# Fitting a nanobody to an acyl carrier protein

A binder at this site had to cover exposed nonpolar side chains, including leucine, tryptophan and phenylalanine, while accommodating the acidic groups and loop backbone around them. Burying nonpolar surface is generally favorable, but burying a polar group without a partner is costly. The target was an acyl carrier protein from Actinomycetes, and the binder was a nanobody.

Target sequence: MGSPVPPSRPEPLTQPDPLTQTRPPGPPGRAEVIGMLAGFGDRGTGEVGETLDSLELTWLITQVEQRYGVELDLSDEVFAHMGTVTGAVDTLARVLPGASGHG

Starting nanobody: QVQLQESGGGLVQAGGSLRLSCAGSGRTDSINIMAWFRQAPGKEREFVSSINIRNGRTVYRDSVKGRFTIARDNAANAVYLQMNSLKPEDTAVYYCAANLRGEQSSYWGQGTQVTVSS

Every structure here was modelled, and every gain, loss or lack of effect was estimated by computation, not measured. Numbering is sequential along each chain rather than by an antibody scheme, and residues belong to the binder unless marked as the target's. Each trial was compared with the reference, the best design up to that point.

## Trial 1: A35T

A35T was predicted to weaken binding greatly. A35, in CDR1, had only grazed target L55, and with threonine the complex could not be modelled reliably. A branched, polar side chain may not have fitted there.

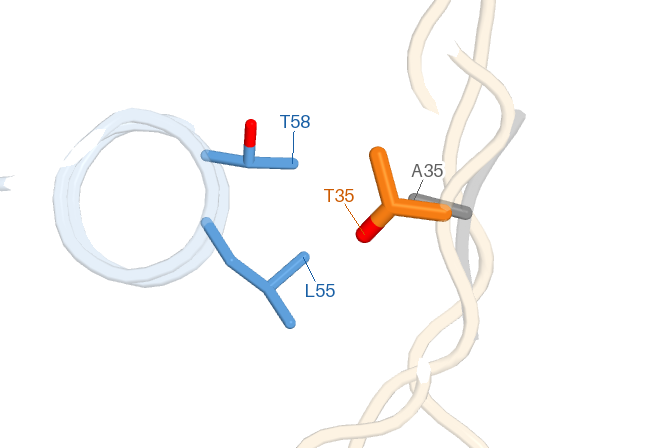
A35T overlaid on the earlier pose near target L55 and T58, with the old side chain gray, the new one orange and target residues blue. Only one of the repeated predictions is pictured each time, with dashes for its possible hydrogen bonds; the text goes by what most predictions agree on, which may be fewer bonds.

## Trial 2: N52L

Relative to the reference, N52L made the predicted interaction much stronger. In CDR2, asparagine had made only glancing contact with target W59, T62 and Q63, whereas leucine settled against target W59 and T62. A nonpolar side chain probably suited the indole ring and threonine methyl better than an amide did. Elsewhere, Q104 gained a hydrogen bond to target E47, and N99 left target L55. This variant became the reference.

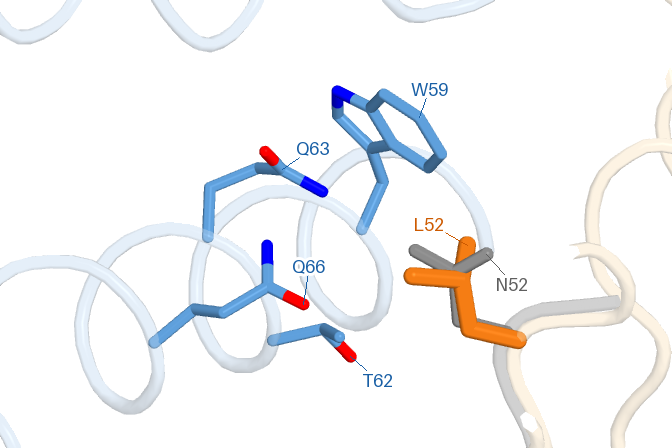
N52L with target W59, T62, Q63 and Q66.

## Trial 3: N99L

For predicted binding, N99L was highly detrimental. N99, in CDR3, had touched target F40 and hydrogen-bonded to the backbone of target G41. Leucine gave up that bond and spread across target F40, L55, T58 and W59. Other contacts shifted, with L52 losing target W59, which suggested that the added nonpolar bulk disturbed its neighbors.

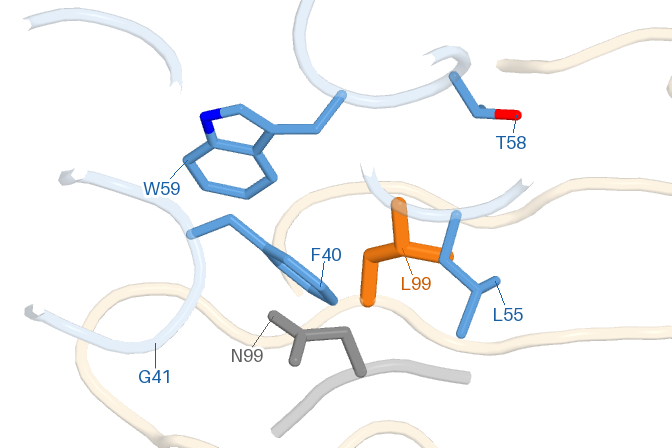
N99L with target F40, G41, L55, T58 and W59.

## Trial 4: G102P

Computed binding after G102P was far weaker. The backbone of this CDR3 glycine had hydrogen-bonded to target G41 and D42, while proline merely rested against target D42. Proline lacks an amide hydrogen and restricts the backbone, so it probably spoiled the fit between the two loops.

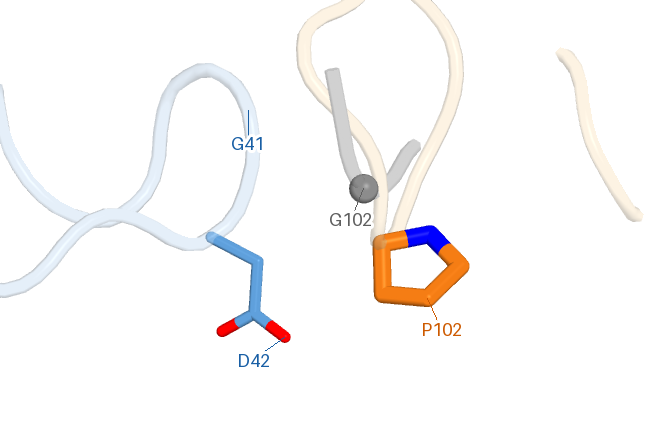
G102P with target G41 and D42.

## Trial 5: L52V

The L52V variant was expected to bind less avidly than the reference. Valine still touched target W59 and T62, but the hydrogen bonds from N55 to target Q66 and from Q104 to target E47 disappeared. The shorter side chain may have filled the space less well.

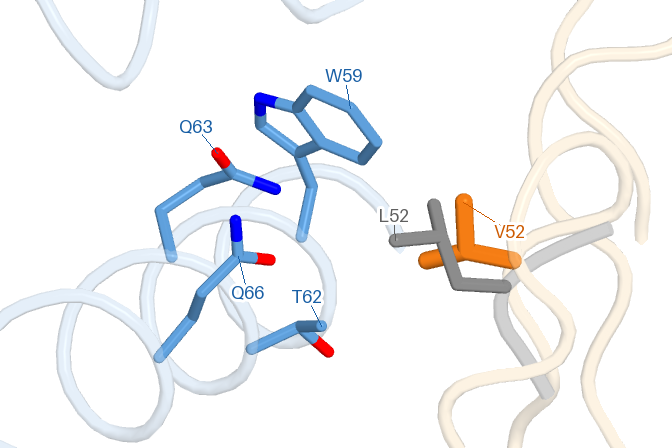
L52V with target W59, T62, Q63 and Q66.

## Trial 6: N32R + A35G + T58V + N99D

With N32R + A35G + T58V + N99D, the predicted interaction was severely undermined. Previously, N32 had touched target W59, and N99 had engaged target F40 and G41. A35 had lightly brushed target L55 and T58, as had the binder's own T58 with target E65. The variant yielded no dependable model of the complex, and the loss could not be assigned to any one replacement.

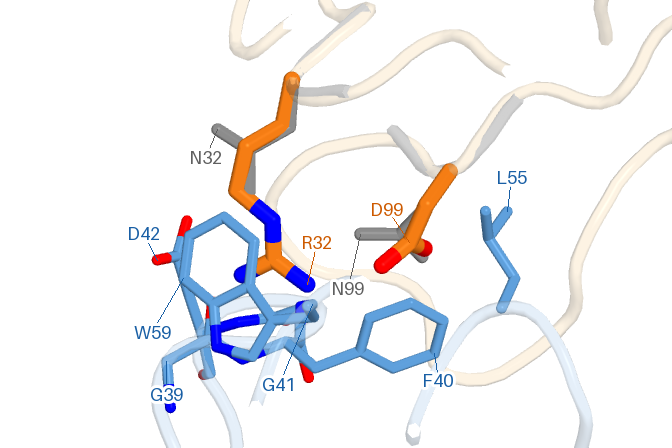
N32R and N99D overlaid on the earlier pose near target G39, F40, G41, D42, L55 and W59.

## Trial 7: N55Y

N55Y left predicted binding essentially as it was. In CDR2, a hydrogen bond to target Q66 gave way to a faint tyrosine contact, while V59 reached target E65 and A97 reached target L55. The bond was apparently dispensable or compensated for, and the reference was kept.

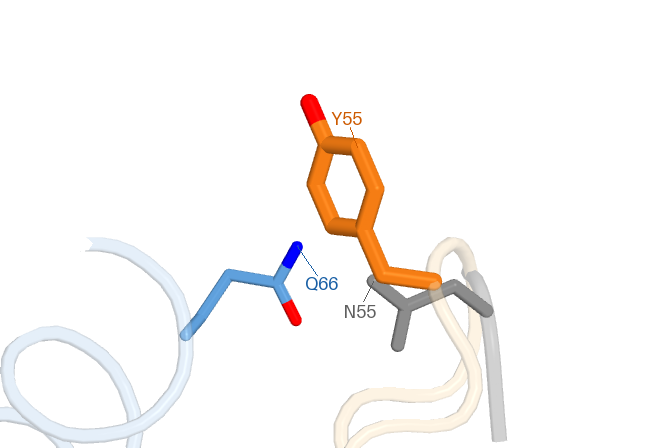
N55Y with target Q66.

## Trial 8: E103S

E103S made the modelled interaction neither stronger nor weaker. This CDR3 glutamate had bonded to target G41 backbone to backbone, and serine only skimmed that residue. Neither the bond nor the charge seemed important, and the replacement was not retained.

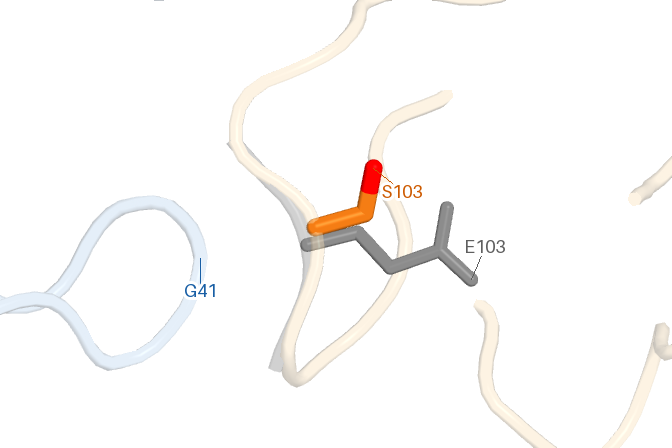
E103S with target G41.

## Trial 9: I33W

For computed binding, I33W was very damaging. I33, in CDR1, had lain against target L55 and W59, and the tryptophan variant could not be placed on the target with confidence. The large, rigid ring probably exceeded the available room.

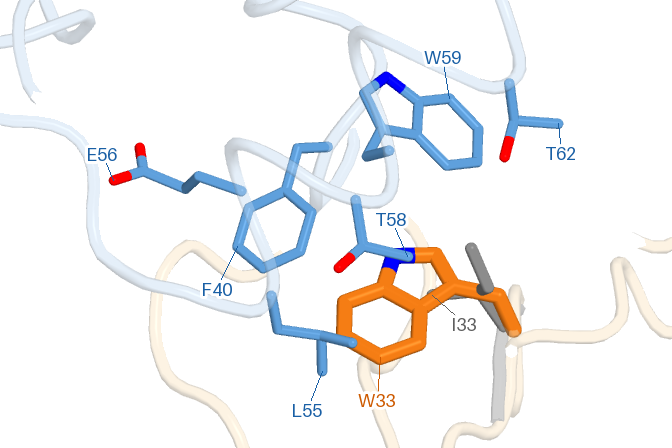
I33W overlaid on the earlier pose near target F40, L55, E56, T58, W59 and T62.

## Trial 10: L52P

Predicted binding after L52P was weaker. Proline kept the contact with target T62 but lost target W59, and both N55 and R57 let go of target Q66. Like valine, proline probably lacked leucine's reach, and it may also have altered the shape of CDR2.

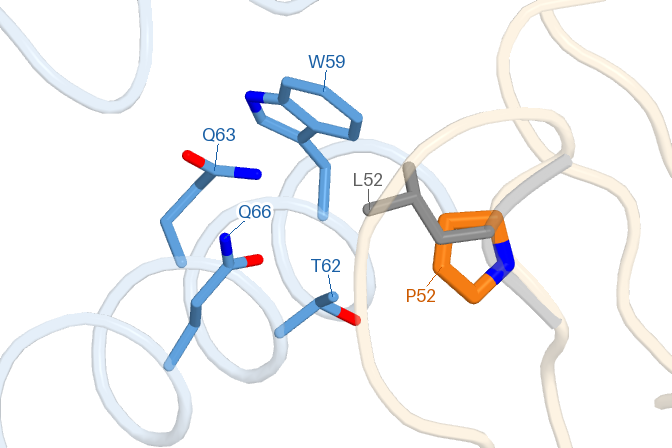
L52P with target W59, T62, Q63 and Q66.

## Trial 11: R57Y

The R57Y variant was expected to bind more avidly than the reference. The CDR2 arginine had lain along target E65 and Q66, hydrogen-bonding to the backbone of the former. Tyrosine kept both neighbors, hydrogen-bonded to target E65 and also covered target T62. A broad ring with a polar tip plausibly suited this partly polar helix face. R57Y joined N52L in the reference.

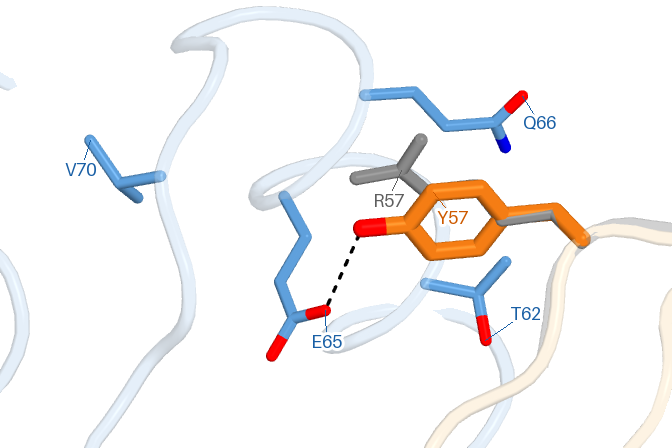
R57Y with target T62, E65, Q66 and V70.

## Trial 12: E103S

With E103S, now made alongside Y57, the predicted interaction was largely undisturbed. Serine again lost the backbone bond to target G41. R101 came to rest against target D42 as G102 lost its bond there, suggesting that CDR3 could trade contacts at little cost. The reference did not change.

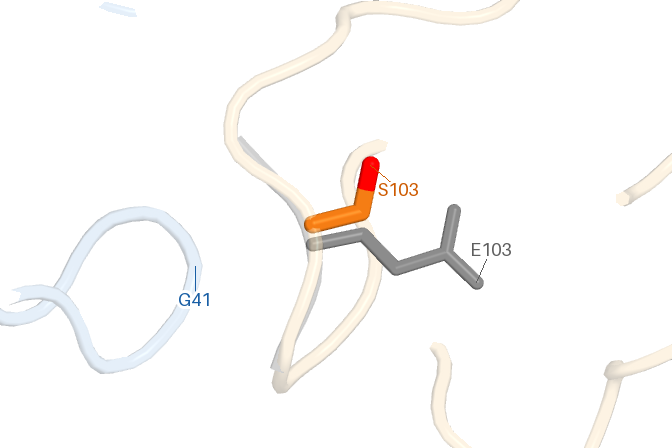
E103S with target G41.

## Trial 13: N32R

N32R left computed binding about where it stood. In CDR1, arginine preserved the contact with target W59, formed a salt bridge with target D42 and hydrogen-bonded to the backbone of target G39. However, G102 and E103 lost their backbone bonds to target G41, which may have offset the gains. N32R was not carried forward, but its neutrality suggested that it had not caused the loss in trial 6 on its own.

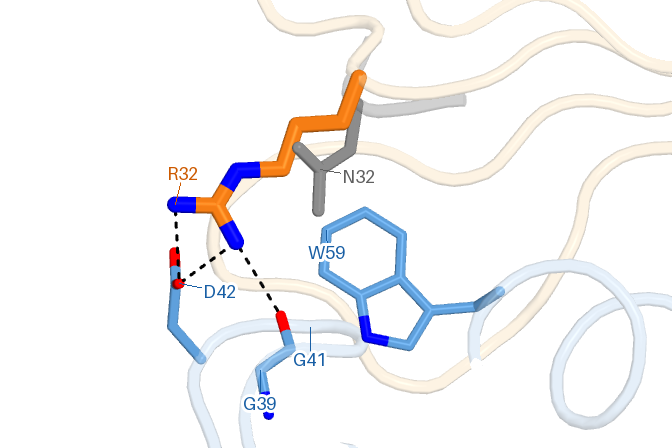
N32R with target G39, G41, D42 and W59.

## Trial 14: I33L + N99A + Q104T + S105T

Relative to the reference, I33L + N99A + Q104T + S105T made the predicted interaction stronger. Position 33 stayed on target W59 and exchanged target L55 for target T58. A99 kept target F40 but lost the bond to target G41. T104 gave up the bond to target E47, retained target R43 and added target F40, while position 105 made no persistent contact before or after.

Elsewhere, V59 gained target I61 and W108 gained target S54, while N32 left target W59, and G102 and E103 lost their bonds to target G41. Better steric fit may have outweighed the missing hydrogen bonds, although no single replacement could be credited. All four entered the reference.

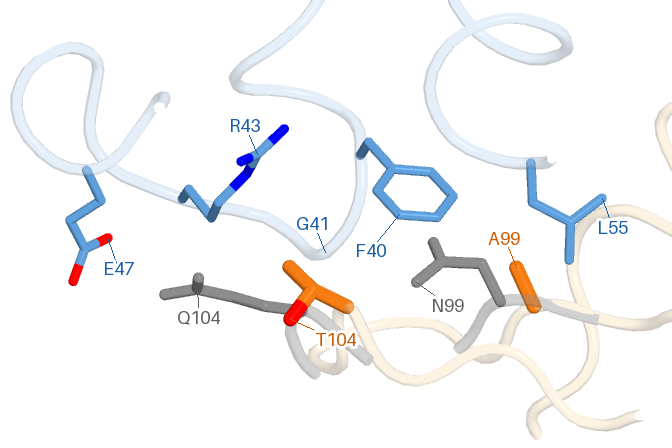
Q104T and N99A with target F40, G41, R43, E47 and L55.

## Trial 15: S50V + L52Y + V59L + S106N

For predicted binding, S50V + L52Y + V59L + S106N was strongly detrimental. In CDR2, V50 firmed up a marginal contact with target T58, Y52 added hydrogen bonds to target T58 and the W59 backbone, and L59 extended beyond target I61 to target T58, T62 and L74. In CDR3, N106 stayed on target L55 and bonded to target D53.

Yet L33 lost target T58 and W59, and N55 lost target Q66. The enlarged side chains may together have crowded the helix face, but their effects could not be separated.

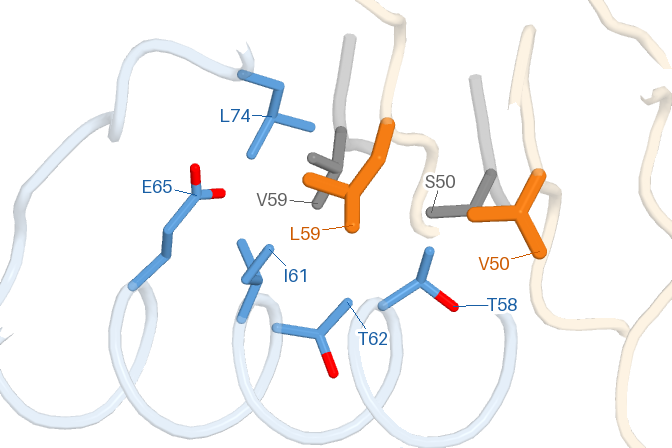
V59L and S50V with target T58, I61, T62, E65 and L74.

## Trial 16: L33W

Modelled binding after L33W was much weaker. Tryptophan kept leucine's contacts with target T58 and W59 and added target F40 and L55. Meanwhile, L52 lost target W59 and T62, and V59 lost target I61. In keeping with trial 9, the ring seemed too large, here apparently displacing CDR2.

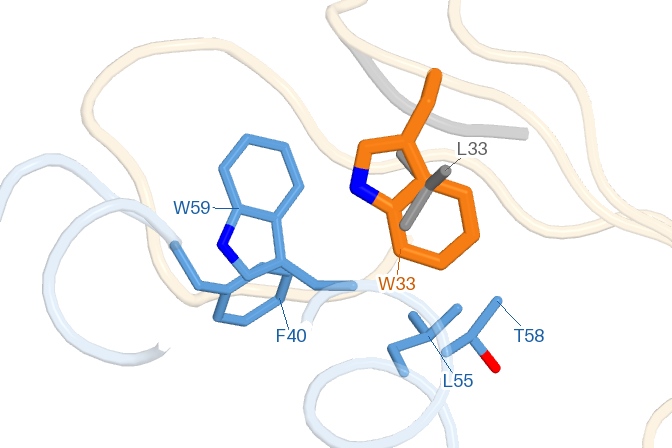
L33W with target F40, L55, T58 and W59.

## The final design

The best design came from trial 14 and carried I33L + N52L + R57Y + N99A + Q104T + S105T. It was predicted to bind far more strongly than the starting nanobody, with a confidently modelled interface.

Final nanobody: QVQLQESGGGLVQAGGSLRLSCAGSGRTDSINLMAWFRQAPGKEREFVSSILIRNGYTVYRDSVKGRFTIARDNAANAVYLQMNSLKPEDTAVYYCAAALRGETTSYWGQGTQVTVSS

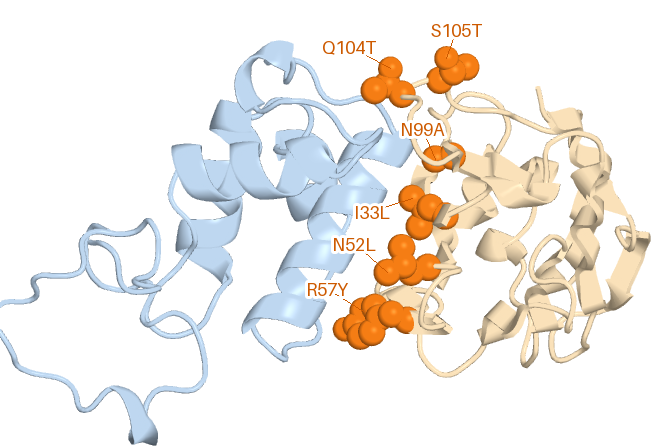
The final complex, with the target pale blue, the binder pale orange and side chains that differ from the start as orange spheres.

## What this target wants from a binder

The predictions favored close-fitting coverage of the helix bearing target T58, W59 and T62. Leucine was the preferred side chain at 52, tyrosine at 57 served target T62, E65 and Q66, and a medium aliphatic residue suited 33. Alanine at 35 and glycine at 102 were best left alone. Beside target F40, compact A99 and T104 were favored as part of a group.

Framework contacts persisted but were never varied: F37 with target S54 and L55, F47 with target T58 and F79, and salt bridges from R61 and K65 to target D76 and E71, respectively.

The predictions argued against tryptophan at 33, threonine at 35, valine or proline at 52, leucine at 99 and proline at 102. The replacements tried singly at 32, 55 and 103 made little difference. Extra contacts were a poor guide whenever they came at the expense of the leucines resting on target W59.